Designing a minibinder for a Flavobacterium WYL domain-containing protein

The target is a WYL domain-containing protein from Flavobacterium, possibly a single domain of it.

Target sequence: MQIIKRAFEILPKKKKKIKLLYFNHVPDADSNDTIIIRYRFTNAIYYTLDGKDTFETRHVIMRPDSERKLLLTVHGFMRKSKYAITAMPNDVYITKLIGD

Starting binder sequence: MSKKKKIEEIKKLIEELQKKFDELAKEKKITEEIIFKAFHIAEDFFDKVEEIPGVIEDDIYEKVGIVVYYMLLGLFETGKPQDGVELFLKLVQ

Computed backbone of the complex, before any changes:
Amino acid sequence: MQIIKRAFEILPKKKKKIKLLYFNHVPDADSNDTIIIRYRFTNAIYYTLDGKDTFETRHVIMRPDSERKLLLTVHGFMRKSKYAITAMPNDVYITKLIGD
Amino acid sequence: MSKKKKIEEIKKLIEELQKKFDELAKEKKITEEIIFKAFHIAEDFFDKVEEIPGVIEDDIYEKVGIVVYYMLLGLFETGKPQDGVELFLKLVQ
């Protein structure tokens, strides 16, 4: 029922645009081989990260050996936005809107 | 495209949506997997509606959103989606 309540908060209106509030990454204190990514968007119901649907906005991922691209789809009501996340070996993360 | 033609095309799409939601409603329990499936089905429906010429700019588009919203609400809260065509026709009168 909490999922339905979230959907009700973004009932379709002309001003229901998905907007990136933040995307960040931090070292995983428990593992040198992993990074924690966190993000927040307005008007989002759920996410698809690399083809997996999720309600989570925090993910533990392996540090890349080379440039790695992740596809994040942000699902709102009647709207979705696609972001390319480029992770670099030097812990640089670039987030770019590629479609909405 | 005339408003009457837009309504008829949307009505047909809602009938297809209804069948898909009714199939999901056969599940004994609304799991996260079923919820994700319902949202993906709704997204595919909206993609088709948006292909109708002029519909995005028409106030009918918001009414379509209201219809899907209540169909999802019925499905998730009671296990049975509302009659989408009936609701749509009332909204566009």

All structures and binding effects described here are computed predictions, not measurements.

What does H40R/Y69A, spanning the binder's second and third helices, do to the starting design?

Result: The predicted effect is negative. R40 trades histidine's packing against target Y46 and hydrogen bond to D53 for a salt bridge with D53 and a hydrogen bond to T48. A69 stays near target F8 and touches F77, but loses L11. Removing the large tyrosine ring may cost more than the arginine offers.

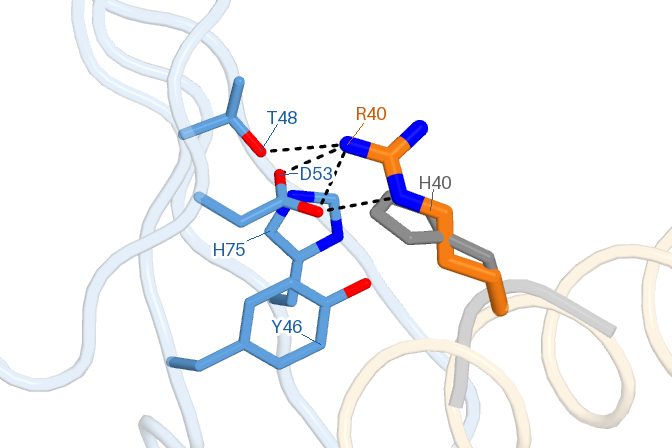
H40R beside target Y46, T48, D53 and H75, with the old side chain gray, the new one orange and target residues blue. Throughout, dashed lines are the polar contacts of just the one model drawn; the discussion ignores those that don't recur across predictions.

What about F36L/H40R/L73V, in the same two helices?

Result: This combination ranks higher and becomes the working design. R40 again pairs with target D53 and T48. The smaller L36 keeps phenylalanine's contacts with target Y46, D53, T54 and F55, while V73 still meets target F8. Binder I35 and F39 now reach target F55, though binder E43 loses its hydrogen bonds to Y46 and H75. No single substitution can take the credit, but R40's presence here makes Y69A the likelier liability in the first step.

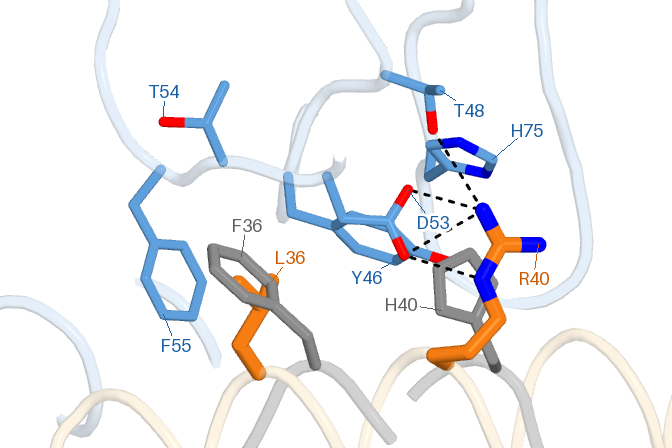
F36L and H40R with target Y46, T48, D53, T54, F55 and H75.

How does the working design respond to I35L/G65S/Y69W?

Result: Predicted affinity is much lower, and the binder cannot be placed reliably. In the working design, I35 on the second helix rests against target I4 and F55. On the third, G65 grazes target F77 and M78, and Y69 covers L11. Added bulk at 65 and 69 could crowd the interface, but there are no dependable new contacts to confirm it.

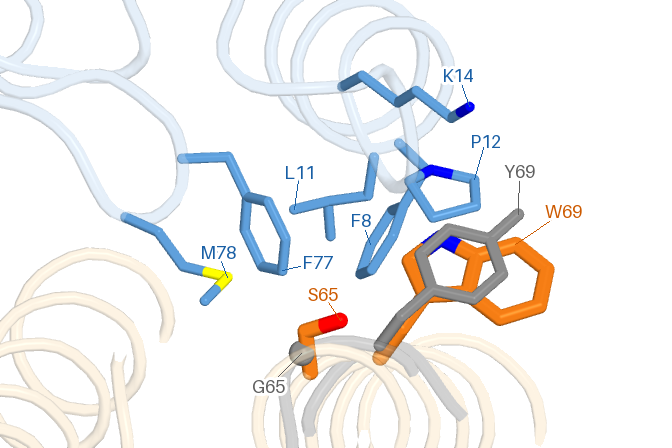
Y69W and G65S with target F8, L11, P12, K14, F77 and M78.

What happens with E32K/I35L/F39Y, all on the second helix?

Result: The set is expected to hurt badly. K32 turns a like-charge encounter with target E56 into a salt bridge, but gives up packing with I3 and F55. L35 loses target I4, Y39 loses target A7, and binder V68 leaves target F77. The new charge pair apparently cannot make up for the thinner hydrophobic contact.

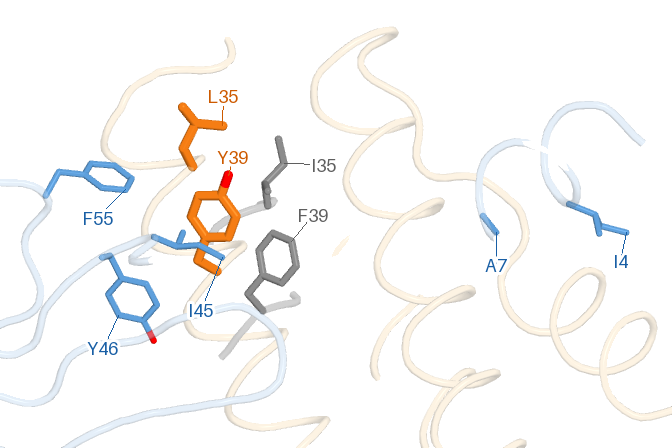
F39Y and I35L with target I4, A7, I45, Y46 and F55.

Where does L36Q/F39W/G65W leave the design?

Result: It ranks far lower, with no trustworthy model of the complex. Binder L36 and F39 normally share target Y46 and F55, with F39 also reaching A7 and I45. Glutamine brings a polar amide to that largely hydrophobic patch, and tryptophan at 65 needs room that glycine does not. Either could be responsible, as could the larger ring at 39.

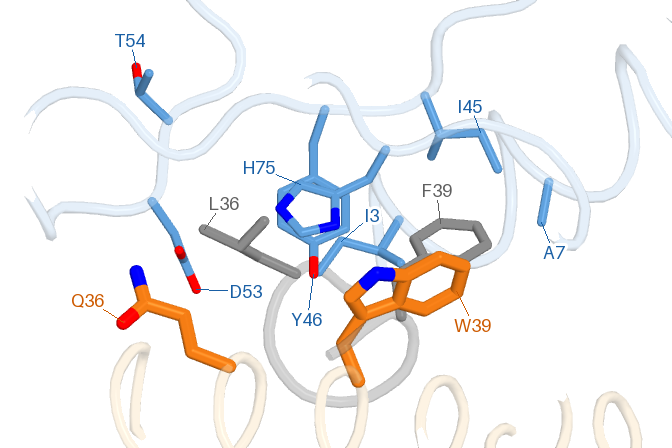
F39W and L36Q with target I3, A7, I45, Y46, D53, T54 and H75.

What is the effect of I66M/F76Y on the third helix?

Result: Predicted affinity drops. Position 66 has no stable target contact with either side chain, and Y76 meets target I4 and F8 just as phenylalanine did. Nearby packing shuffles: binder E32 moves from target I3 to I4 and F39 gains F8, while I35 loses F55 and V68 loses F77. The added hydroxyl may suit this nonpolar surface poorly, though the contacts give no clear cause.

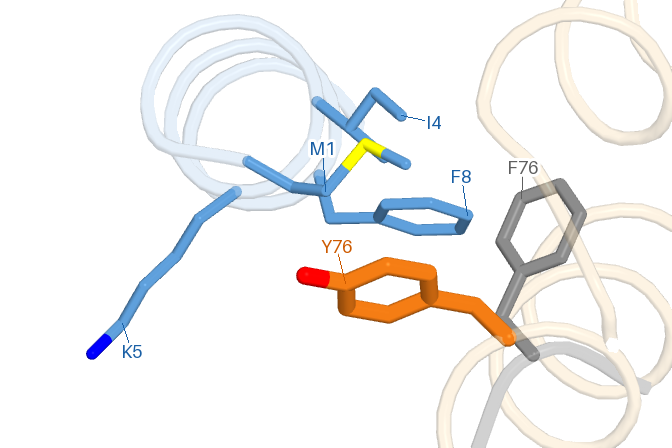
F76Y with target M1, I4, K5 and F8.

How does R40A/E62S fare?

Result: The predicted effect is strongly negative, and the binder's position becomes uncertain. Alanine cannot make R40's salt bridge to target D53 or its hydrogen bond to T48. Serine also shortens binder E62, a third-helix residue lying against target K14. Losing the arginine's polar links is a plausible cause, though this step does not isolate it.

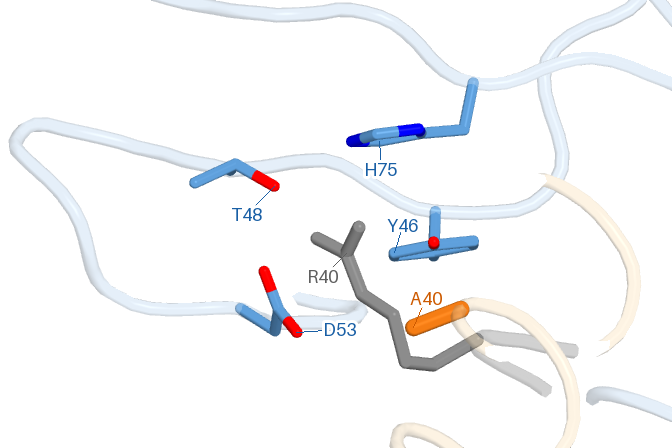
R40A with target Y46, T48, D53 and H75.

What does E32Q/F76L do?

Result: The pair is expected to hurt. Q32 removes the negative charge near target E56 and keeps I3, but lets go of F55. L76 retains target I4 and loses F8. As with E32K, relieving the charge clash comes with lost packing, which may matter more here.

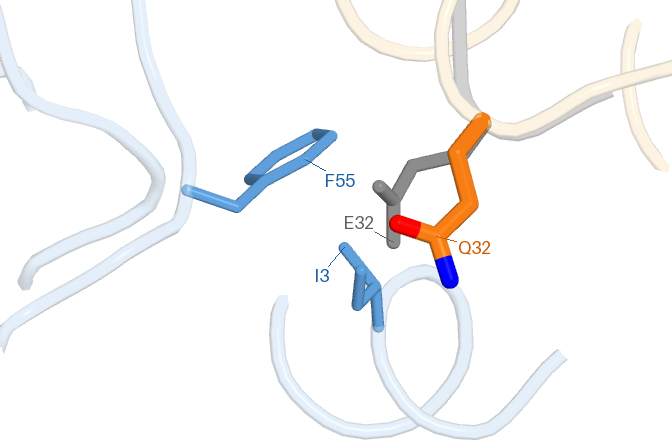
E32Q with target I3 and F55.

And I30F/L36S/E50K, in the second helix and the loop before it?

Result: This variant ranks much lower and has no reliably predicted binding arrangement. Binder I30 and E50 only brush the target, at M1 and M78 respectively, whereas L36 is well seated against target Y46 and F55. A small polar serine would leave those rings less covered, so L36S is the natural suspect, echoing the step with L36Q.

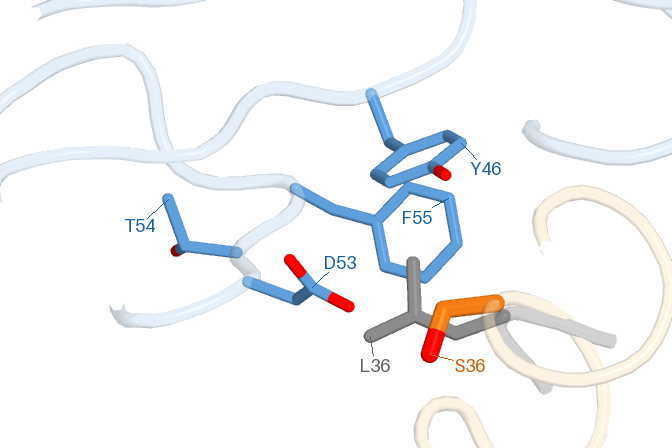
L36S with target Y46, D53, T54 and F55.

What comes of I35F/E77F, which puts a phenylalanine on each of these helices?

Result: Predicted affinity is lower. F35 keeps isoleucine's partners, target I4 and F55, and the binder's new F77 reaches target F8, where glutamate had no lasting contact. However, binder E32 loses target I3, and binder V68 loses the target's own F77. The extra bulk may shift the helices enough to offset the added contact.

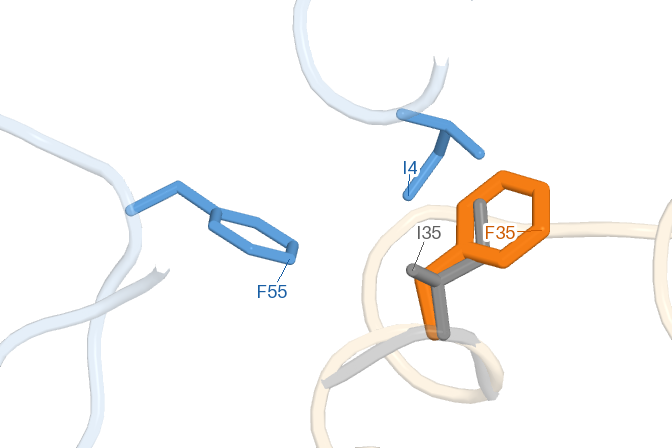
I35F with target I4 and F55.

How does L36Y/F46Y/Y61E compare?

Result: It is expected to hurt substantially. Y36 keeps target Y46 and D53 but loses T54 and F55. At the binder's position 46, on the second helix, tyrosine holds target M78 but loses F77. E61, on the third, swaps packing with M78 for a backbone hydrogen bond with target K15.

Binder R40 and E43 gain hydrogen bonds to target Y46 and H75, respectively, and E43 touches M78. Yet E43 loses its salt bridge to K80, and binder F39 slips off target Y46 and F55. New hydrogen bonds seem a poor exchange for so much aromatic packing.

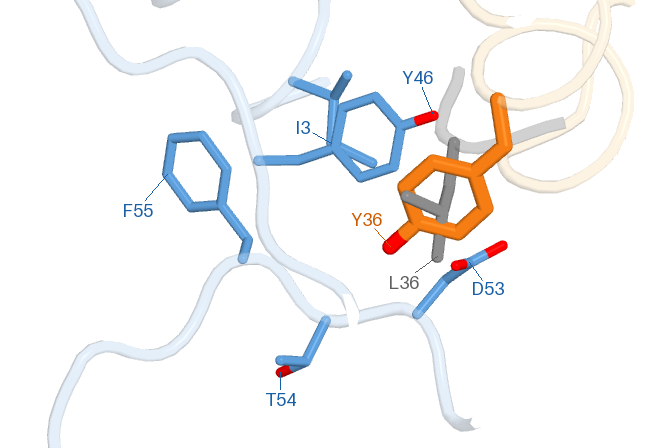
L36Y with target I3, Y46, D53, T54 and F55.

What if Y61R/Y69R replaces both of these third-helix tyrosines?

Result: The design ranks lower. R61 still lies against target M78, but R69 moves from target L11 to P12. Binder F39 and L72 pick up L11, while V68 loses target F77. Neither arginine finds a salt bridge, so their charge probably brings little to a mostly nonpolar surface.

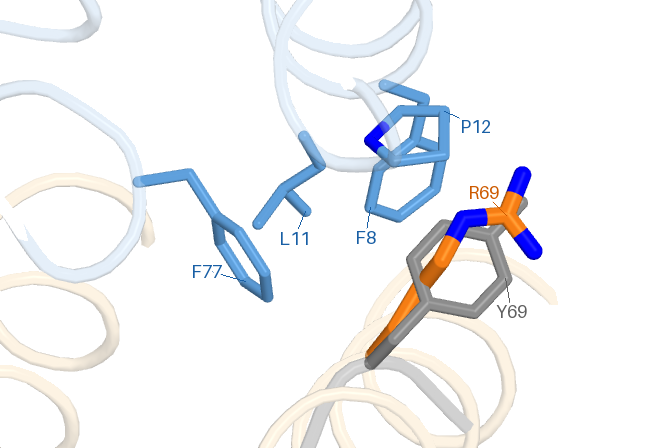
Y69R with target F8, L11, P12 and F77.

What about F39N/R40N, neighbors on the second helix?

Result: Predicted affinity falls sharply, and no dependable complex emerges. Asparagine lacks the broad nonpolar face that F39 presents to target A7, I45, Y46 and F55. It also lacks the charge R40 offers target D53. Both losses could contribute, and they cannot be separated here.

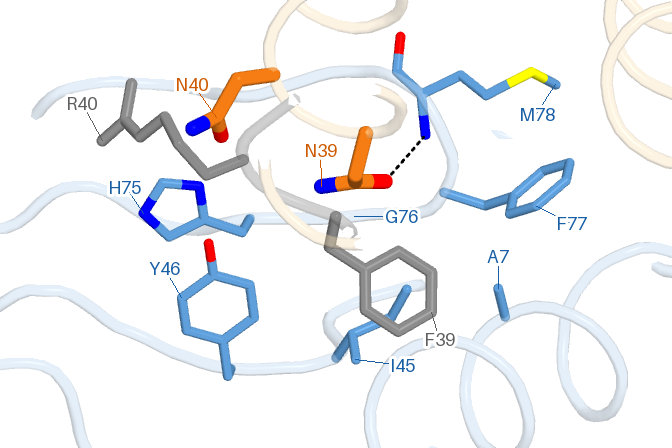
F39N and R40N with target A7, I45, Y46, H75, G76, F77 and M78.

How does the design take I35V/E43Q/Y69D?

Result: The predicted effect is large and negative. The shorter V35 loses target I4 and only skims F55. Q43 hydrogen-bonds to target H75 but gives up glutamate's salt bridge with K80. D69 remains against target L11, putting a charge beside a hydrophobic side chain. That mismatch and the reduced reach at 35 are both plausible costs.

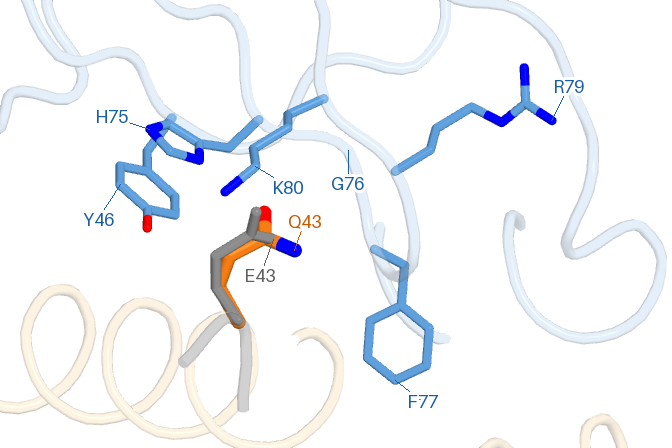
E43Q with target Y46, H75, G76, F77, R79 and K80.

What does F39W/E62Q change?

Result: Predicted affinity is about the same, and the working design stays as it is. W39 keeps target I45, Y46 and F55 and exchanges A7 for F77, which binder V68 no longer touches. Q62 leaves target K14 for glancing contact with P12 and K13. Tryptophan can evidently fit at 39, pointing to L36Q or G65W in the earlier F39W step. Glutamate at 62 also looks dispensable, which strengthens the case against R40A.

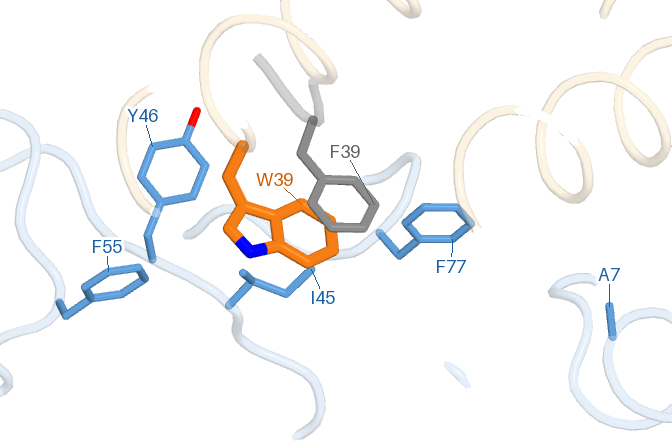
F39W with target A7, I45, Y46, F55 and F77.

What happens with L72I/F76L on the third helix?

Result: These substitutions are expected to hurt. I72 has only a faint contact with target F8, where leucine sat firmly, and L76 keeps F8 but loses I4. Binder E77 gains target F8, while V68 loses target F77. In both steps containing it, L76 fails to span target I4 and F8, suggesting that phenylalanine's reach is useful.

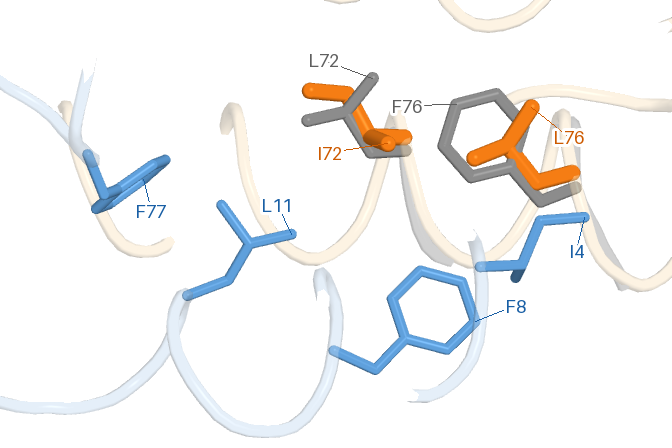
F76L and L72I with target I4, F8, L11 and F77.

How does E43S/E50K, on the second helix, turn out?

Result: The predicted effect is positive, and this becomes the working design. S43 gives up the salt bridge to target K80, but nestles against target Y46 and hydrogen-bonds to H75. K50 hydrogen-bonds to the backbone of target M78, which glutamate merely brushed, and binder Y61 now bonds to that backbone too. These polar contacts may explain the gain, though neither substitution is tested alone. Q43 also bonded to H75 in a much lower-ranked design, so that bond is no guarantee.

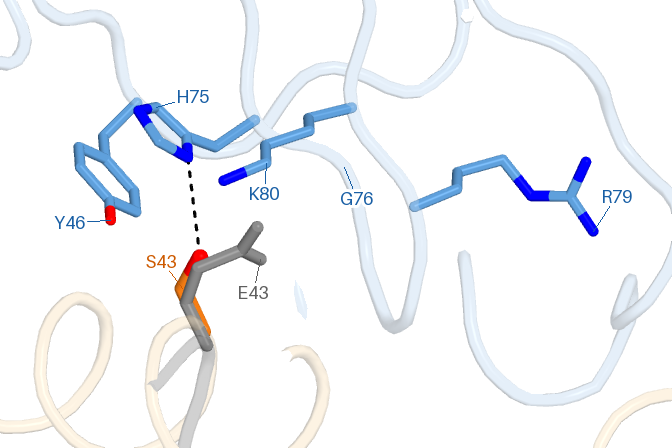
E43S with target Y46, H75, G76, R79 and K80.

The best design overall carries F36L/H40R/E43S/E50K/L73V. It ranks far higher than the start, and its interface is predicted with confidence.

Final binder sequence: MSKKKKIEEIKKLIEELQKKFDELAKEKKITEEIILKAFRIASDFFDKVKEIPGVIEDDIYEKVGIVVYYMLVGLFETGKPQDGVELFLKLVQ

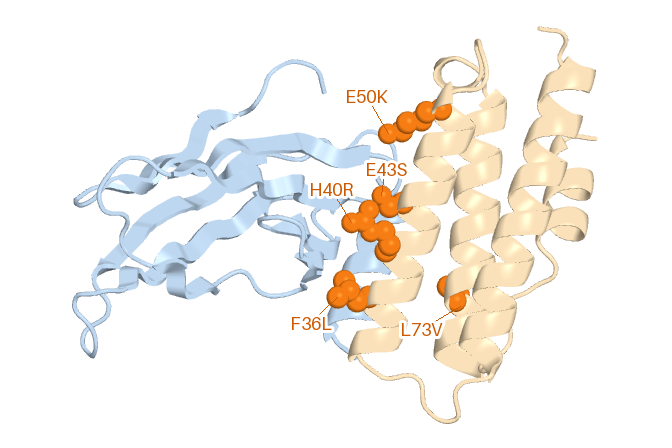
The final complex, with the target pale blue, the binder pale orange and side chains that differ from the start as orange spheres.

For this target, the predictions favor broad hydrophobic coverage from the binder's second and third helices. On the second, I35 and L36 supply aliphatic side chains for the area around target F55, an aromatic at 39 covers target I45 and Y46, and F46 meets target F77 and M78. On the third, V68 touches target F77, while Y69, L72, V73 and F76 cover the target helix bearing I4, F8 and L11.

Around this packing, the predictions favor well-placed polar groups: arginine at 40 for target D53 and T48, serine at 43 for H75, and K50 and Y61 for the M78 backbone. In the final model, binder D47 and E62 also form salt bridges with target K80 and K14, respectively.

Because the substitutions came in groups, the cautions are inferences. The predictions argue against polar residues at binder position 36, small polar ones at 39, short side chains at 40, added bulk at 65, and replacing I35, Y69 or F76. They also discourage buying a salt bridge or hydrogen bond at the expense of hydrophobic packing.